Designing a minibinder for a nucleotidyltransferase domain

The starting design is a 65-residue minibinder that lays two helices across a patch of helix, strand and loop on its target, a polymerase beta nucleotidyltransferase domain-containing protein from Thermosediminibacter. All structures and binding effects here are computed estimates, untested by experiment.

Target sequence: MARTAKDMTSEERQIYKKFLRQKSILEKKALEERYEEAWNSAKKAAELLYTKFRAERVLVFGSLTDRSRFNKWSDIDIAVSGLADEIFFKAVAEVTSLDSKFKIDLIDLDNCAASLKERIDREGVRM

Starting binder: SVEKLIKRMILAIIVAVEILEDIKEDLENGKDPKKNFKKLKNVLKQGKRDFSFNLKKIKEEIKKQ

A model of the two together, with the target as the first chain:
């Protein structure tokens, strides 16, 4: 038989609230672990961009820089400058192979809208 | 310049073609092409965004003439 929230006793509501609280705690722990994993992946991408591709600047921006915006669906947003046109799309390909858990979105600061560049320069974390 | 933007788009296509050649080689050699398909997908996705920006700029430059 189907039961609705208005059919619940006070005791049943307290048990359900405790379940929701424990579920929320576990989800928060998992998100914290994923946040750290995302930062580790971003550091690996930055290292690759600097060492193999000789980038001048690498910044992380977007939800990874603001924990309140980060969720389990968040991409890793990375901005790069100082890559020649011949190199940029090769870098996009190589960054893809670094981590299967995260999509890495790479922005070329040398070929993007000025407003986006200004936002990234303001809000980004330089690696 | 328009020439630079067109050249940039050509370079993105060349990278995509190189990945396609790698996929063909994987299949011919009995290797799993899954990783190279992921590379291709990402290059095409980010290339599409780049092309949209570049084409917008090219149209603006042509209007000035």

Below, residues numbered 85 or higher belong to the target, and the rest to the binder. On the binder's first helix, K4 and R8 form salt bridges with D85, and R8 also reaches D108. L11 lies against D85 and E86, while A12 and V15 meet F89. The second helix runs from K35 and K39 near S97, past Q46 and R49 at the strand carrying D105 and L106, to F53 and N54 at the loop around N111. Each step makes its swaps on the running best and is compared with it.

What does K39Q/K45R do to affinity for the target? It is predicted to raise it. Q39 stays against A93 and hydrogen-bonds to S97, which the lysine only touched. K45 had no steady contact, but R45 forms a salt bridge with D105 and a hydrogen bond to the I104 backbone, despite lying against the positive K103. Either swap could account for the gain, and both enter the running best.

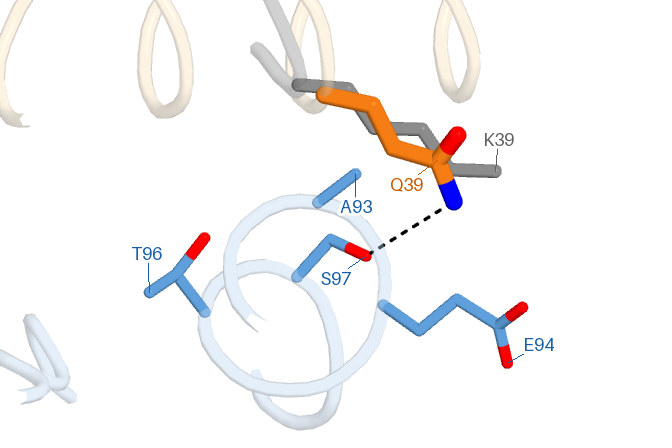
K39Q beside target A93, E94, T96 and S97, with the old side chain gray, the new one orange and target residues blue. Each close-up shows one of several predicted models, with close polar atoms joined by dashes; the text follows the consensus of the predictions, so the two can differ.

What's the binding verdict on R45K/F53Y? Unfavorable, with much weaker binding predicted. Returning to lysine loses the links to D105 and I104 while keeping a positive charge near K103. Y53 holds the phenylalanine's loop contacts and adds a hydrogen bond to the C112 backbone, but the pair is still dropped.

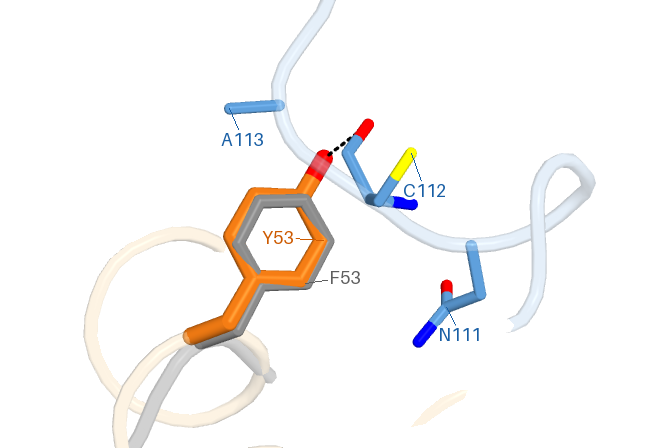
F53Y beside target N111, C112 and A113.

How does A12V/F53H change binding? It sharply erodes it in the model. V12 still touches F89, and H53 still meets N111, C112 and A113, so the contacts don't explain the loss. A branched side chain may crowd position 12, or the more polar histidine may suit the loop less well.

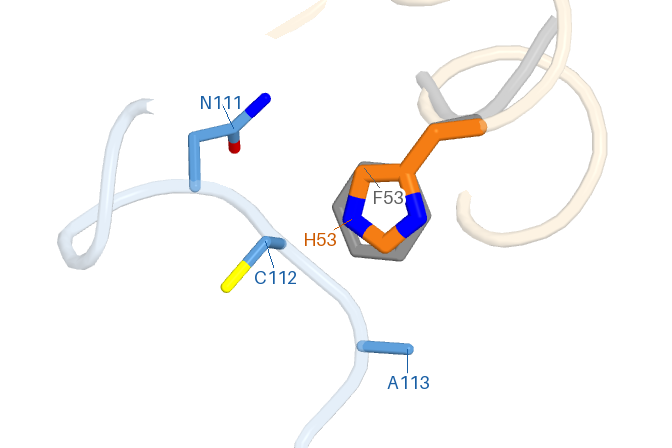
F53H beside target N111, C112 and A113.

Does A12I/Q39Y compromise binding? Yes, severely, by the prediction. I12 keeps the F89 contact. Y39 spreads across A93, E94 and S97 but gives up glutamine's hydrogen bond to S97. Although N42 picks up a bond to that serine, K38 loses its bond to the D99 backbone and D50 its bond to N111. The extra bulk may be shifting how the helices sit.

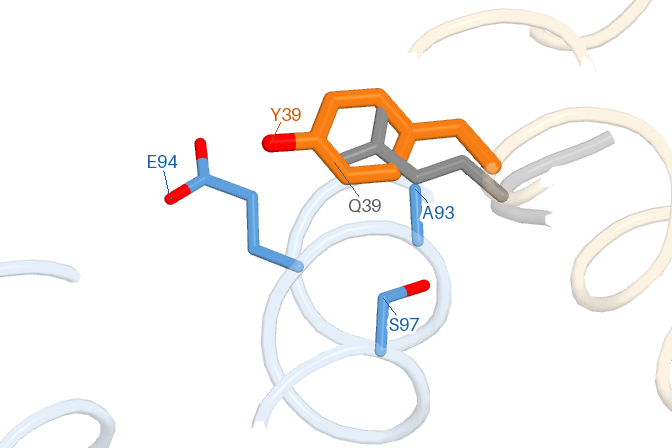
Q39Y beside target A93, E94 and S97.

What is the expected effect of R8Q/R45K? Binding should diminish greatly. The model cannot place this binder reliably, so there are no new contacts to read. Neutral glutamine cannot reproduce R8's salt bridges to D85 and D108, a plausible cause, though the arginine at 45 is gone too.

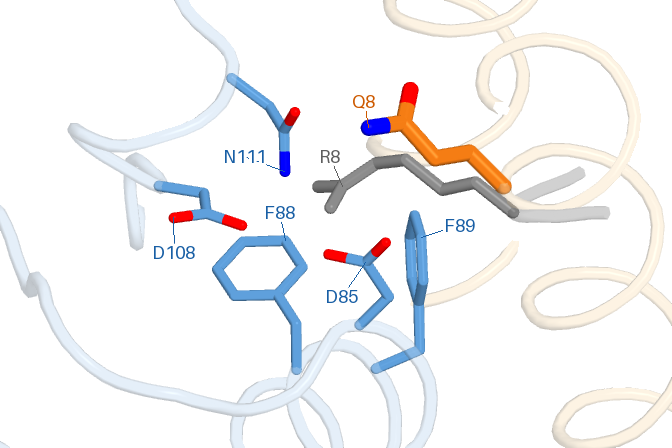
R8Q with target D85, F88, F89, D108 and N111.

Where does R49W/D50N leave affinity? Much lower, as computed. R49 paired with D105 and hydrogen-bonded to the L106 backbone, whereas tryptophan finds no lasting partner. N50 stays against F89 without the aspartate's bond to N111, and R8 slips off F89. The exposed strand edge and its acid seem better served by a long, positive hydrogen-bond donor than by a large ring.

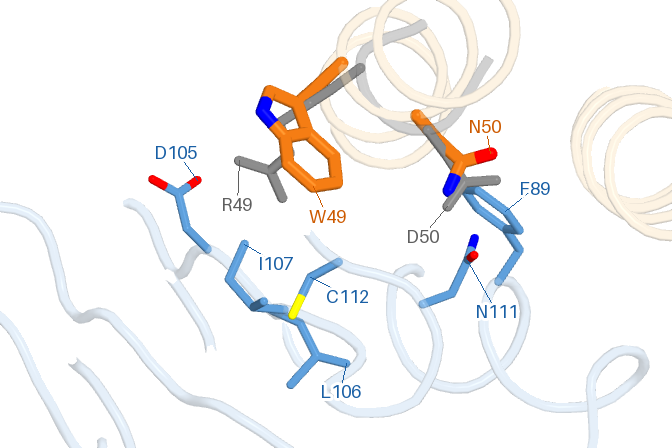
R49W/D50N near target F89, D105, L106 and N111.

What's the verdict on L11M/F53L? Weaker predicted binding. M11 keeps leucine's contacts with D85 and E86, but L53 reaches only C112, suggesting that a flat ring covers this loop better. Elsewhere, K57 gains a hydrogen bond to N111, E18 comes close to the like-charged E86, and K38 and R45 lose bonds to the target backbone.

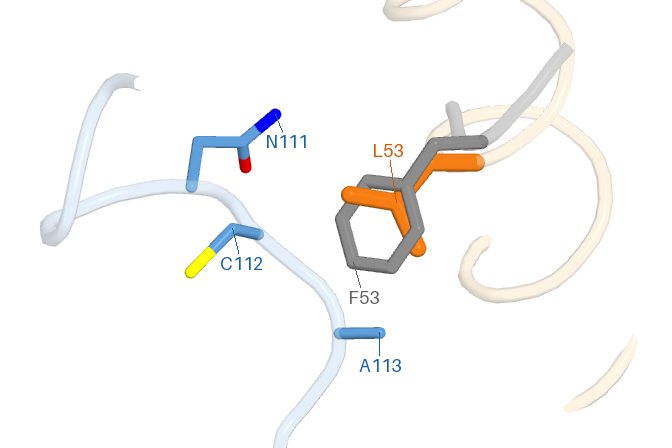
F53L beside target N111, C112 and A113.

How does Q46V/N54Q affect binding? The model says it boosts it. Q46 touched V92 and L106 and hydrogen-bonded to the L106 backbone. Valine trades that bond for a nonpolar seat against F88 and V92, while the longer Q54 keeps the bond to N111. K7 now forms salt bridges with D85 and E86, although R45 lets go of K103 and I104, and D50 loses its bond to N111. Matching a hydrophobic side chain to a hydrophobic patch is an appealing explanation, but neither swap is tested alone. Both join the running best.

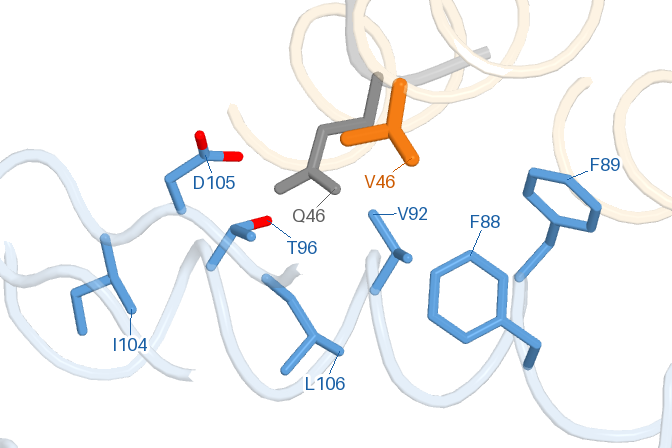
Q46V among target residues including F88, F89, V92 and L106.

Does K35S/Q54T cost any binding? Yes, a great deal in the prediction. Both replacements appear too short: S35 no longer reaches S97, and T54 loses the bond to N111. R45 touches K103 again, but on the other helix K4 and K7 lose their salt bridges to the D85/E86 patch.

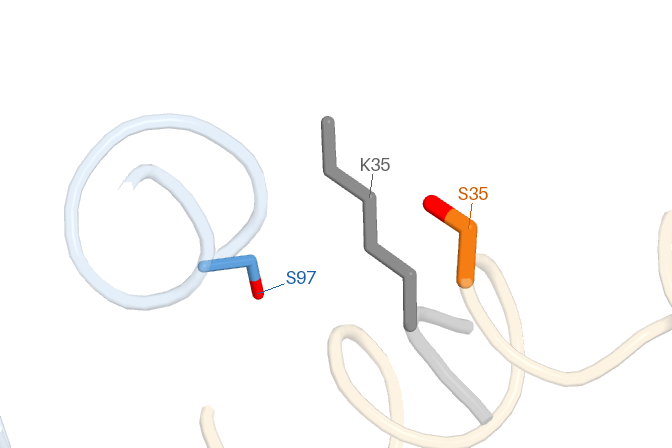
K35S near target S97.

What should we expect from R8M/L11M? Greatly diminished binding. Methionine is long like arginine but uncharged, and M8 retains only the N111 contact, with no salt bridge to D85 or D108. M11 touches E86 but leaves D85, and D50 comes off F89. Losing the charge between the two aspartates is a likely contributor.

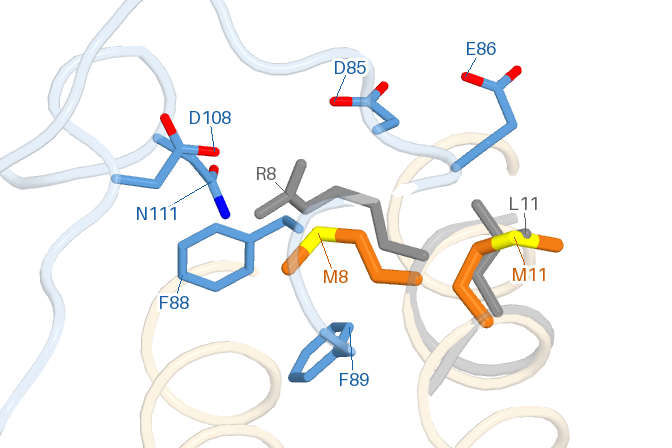
R8M/L11M near target D85, E86, F89, D108 and N111.

What does V15L/Q39E do to affinity? It reduces it steeply in the model. L15 keeps F89 but loses valine's contact with K90. E39 still hydrogen-bonds to S97, but no longer to the A93 backbone. That fits the chemistry, since glutamine's amide can donate a hydrogen to a backbone carbonyl and a charged glutamate cannot. Either swap may be responsible.

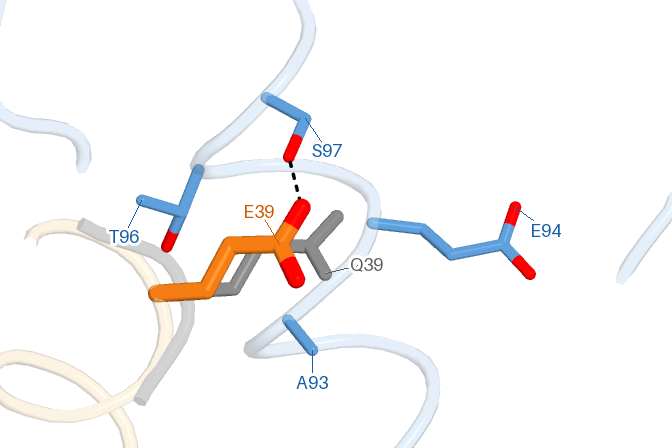
Q39E beside target A93, E94, T96 and S97.

What's the binding verdict on R8F/A12W? Much weaker, by the computed estimate. Both new rings meet F89, but F8 abandons D85, D108 and N111. K4 loses its salt bridge to D85, K7 loses E86, and K35 leaves S97. E18 gains a salt bridge to K90 and R45 returns to K103 and I104, apparently without making up the difference.

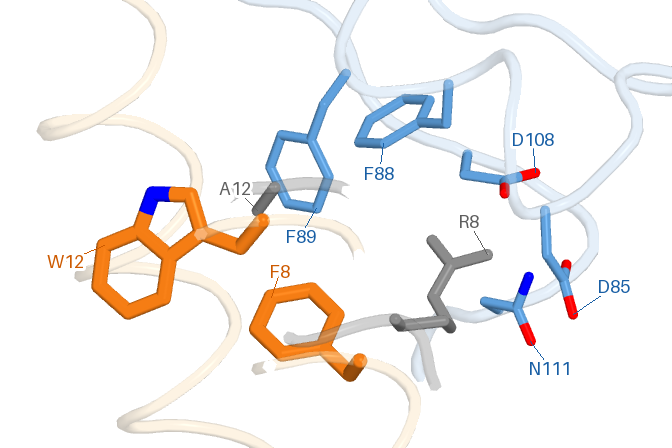
R8F/A12W near target D85, F88, F89, D108 and N111.

How does R8N/L11M change binding? It is predicted to erode it heavily. No trustworthy bound arrangement emerges, so the explanation rests on chemistry. Asparagine is short and neutral, a poor substitute for an arginine spanning D85 and D108, and the methionine's share is unknown.

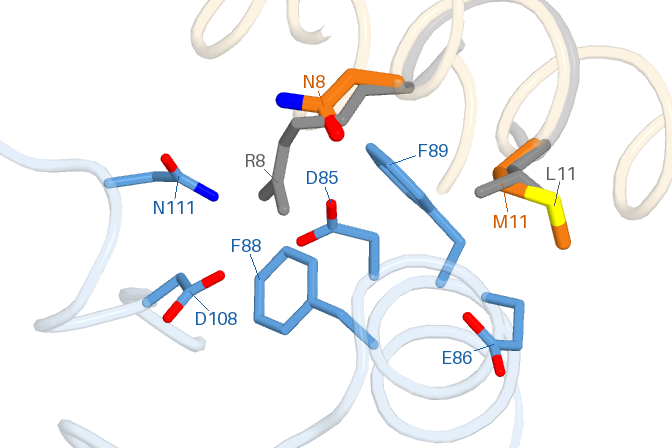
R8N/L11M with target D85, E86, F89, D108 and N111.

Does K38T/N42Y compromise binding? Yes, the modeled binding is weaker. K38 lay along S97 and hydrogen-bonded to the backbone of D99 and F102, while the short threonine only grazes T96. Y42 touches T96 and K103 but loses asparagine's bond to T96, and R45 loses its salt bridge to D105. This edge of the site seems to favor well-placed polar groups.

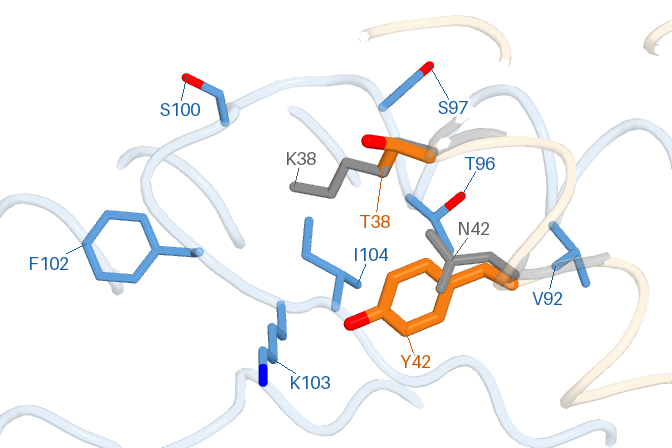
K38T/N42Y near target T96, S97, F102 and K103.

What is the expected effect of R8E/N42G? A large drop in binding, with the binder's position left uncertain. Glutamate would put a negative charge beside D85 and D108, where repulsion is likely. Glycine removes the side chain that bonded to T96 and also tends to loosen a helix.

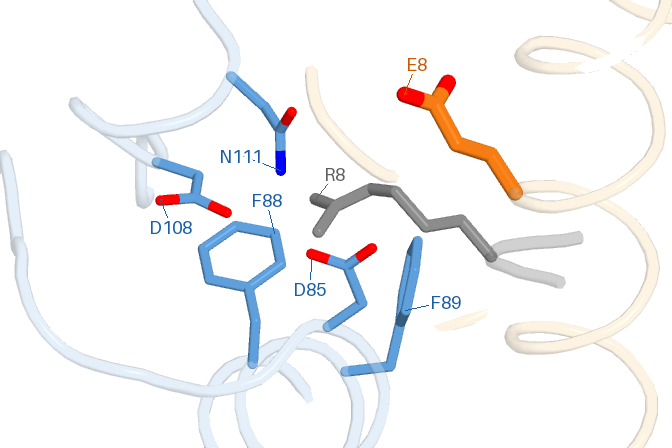
R8E with target D85, F88, F89, D108 and N111.

What happens to affinity with R8W/L11V? The predicted affinity falls a long way. W8 lies against D85, F88, F89 and N111, V11 keeps leucine's partners, and V46 gains F89. Yet the salt bridges from position 8 vanish, along with those from K4 and K7. Broad contact does not seem to replace charge pairing here.

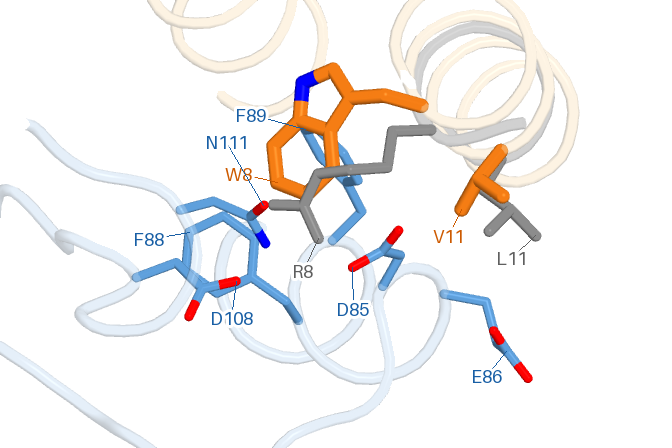
R8W/L11V near target D85, E86, F88, F89, D108 and N111.

What's the verdict on K7Y/K35Q? Unfavorable: the model gives weaker binding. Y7 makes no steady contact where the lysine paired with D85 and E86. Q35 hydrogen-bonds to the S97 backbone and R45 regains K103 and I104, while Q39 lies less closely against S97. The lost positive charge may outweigh the new bonds.

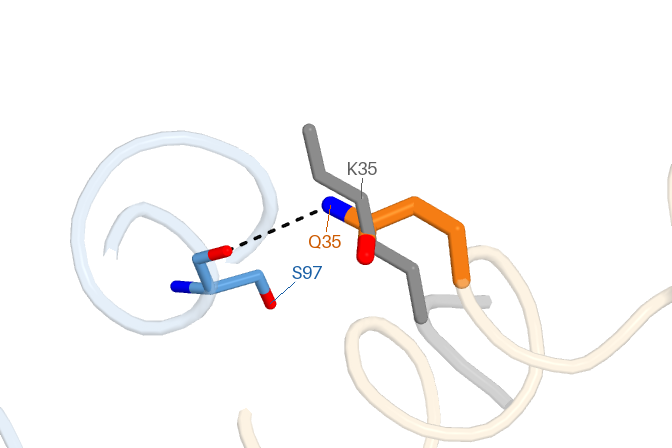
K35Q near target S97.

How does A12T/F53Y alter binding? It erodes it substantially in the prediction. T12 still meets F89, Y53 again adds a bond to the C112 backbone, and R45 recovers K103 and I104. However, K4 and K7 lose their salt bridges. Threonine might nudge the first helix out of place, but tyrosine has now appeared in two large losses, so neither swap is cleared.

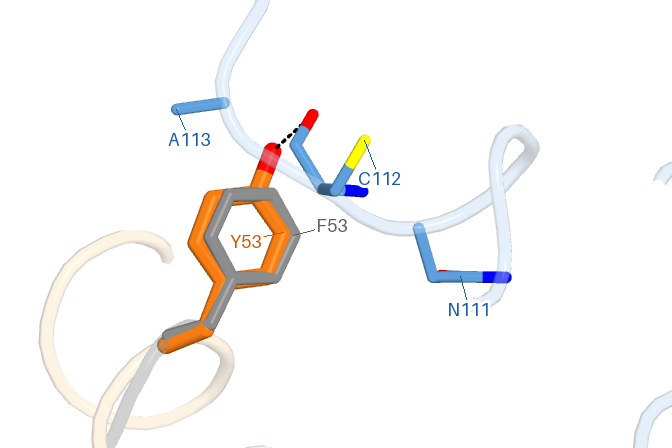
F53Y beside target N111, C112 and A113.

Does L11V/Q54M compromise binding? Yes, it is predicted to weaken it. V11 still touches D85 and E86, but methionine lacks the amide that bonded to N111 and makes no stable contact. The K4 and K7 salt bridges disappear too, as they did in the earlier step containing L11V, though other swaps have also disrupted them.

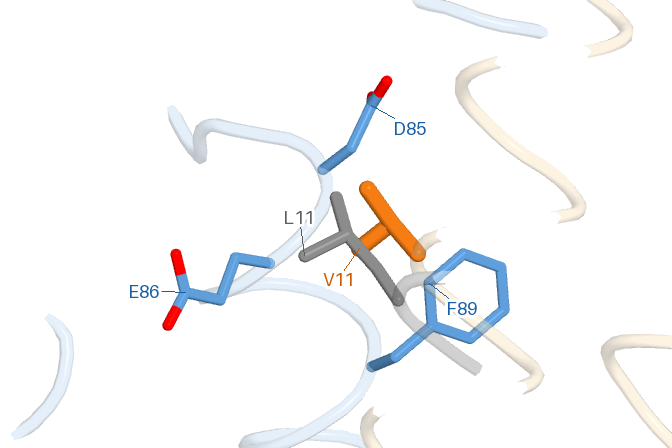
L11V beside target D85, E86 and F89.

The best design overall carries K39Q/K45R/Q46V/N54Q. Its predicted binding is far better than the start's, and its interface is modeled with confidence.

Final binder: SVEKLIKRMILAIIVAVEILEDIKEDLENGKDPKKNFKQLKNVLRVGKRDFSFQLKKIKEEIKKQ

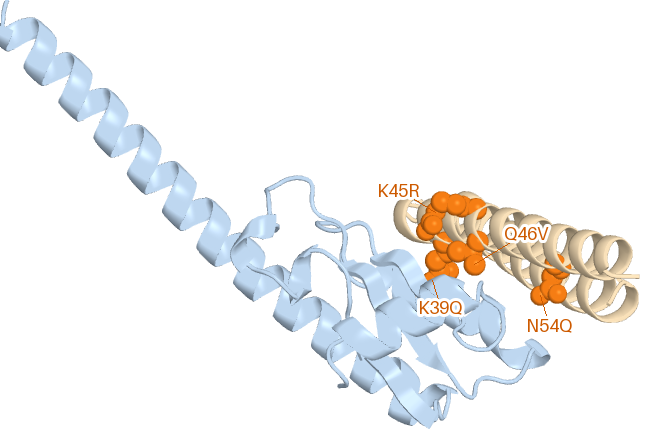
The final complex, with the target pale blue, the binder pale orange and side chains that differ from the start as orange spheres.

So what does this target want? Because the swaps came in pairs, these are patterns rather than isolated effects. The predictions most consistently favor positive charge facing the target's acids: R8 between D85 and D108, K4 and K7 at the D85/E86 patch, and R45 and R49 at D105. Every design replacing R8 fares far worse, whether the substitute is polar, hydrophobic, aromatic or acidic.

In the middle, they favor compact nonpolar side chains, with A12 and V15 against F89, V43 against A93, and V46 against F88 and V92. Leucine is retained at 11 and aspartate at 50, and phenylalanine remains the choice at 53 for covering the N111 to A113 loop. Around the edges, they favor polar side chains with enough reach: K35, K38, Q39 and N42 along the stretch from A93 to F102, and Q54 at N111.

The predictions argue against enlarging position 12, putting an acid or a ring at 39, shortening the edge lysines, and trading a salt bridge for aromatic bulk. An added contact is a poor guide by itself, since several designs gain one and still come out with weaker predicted binding.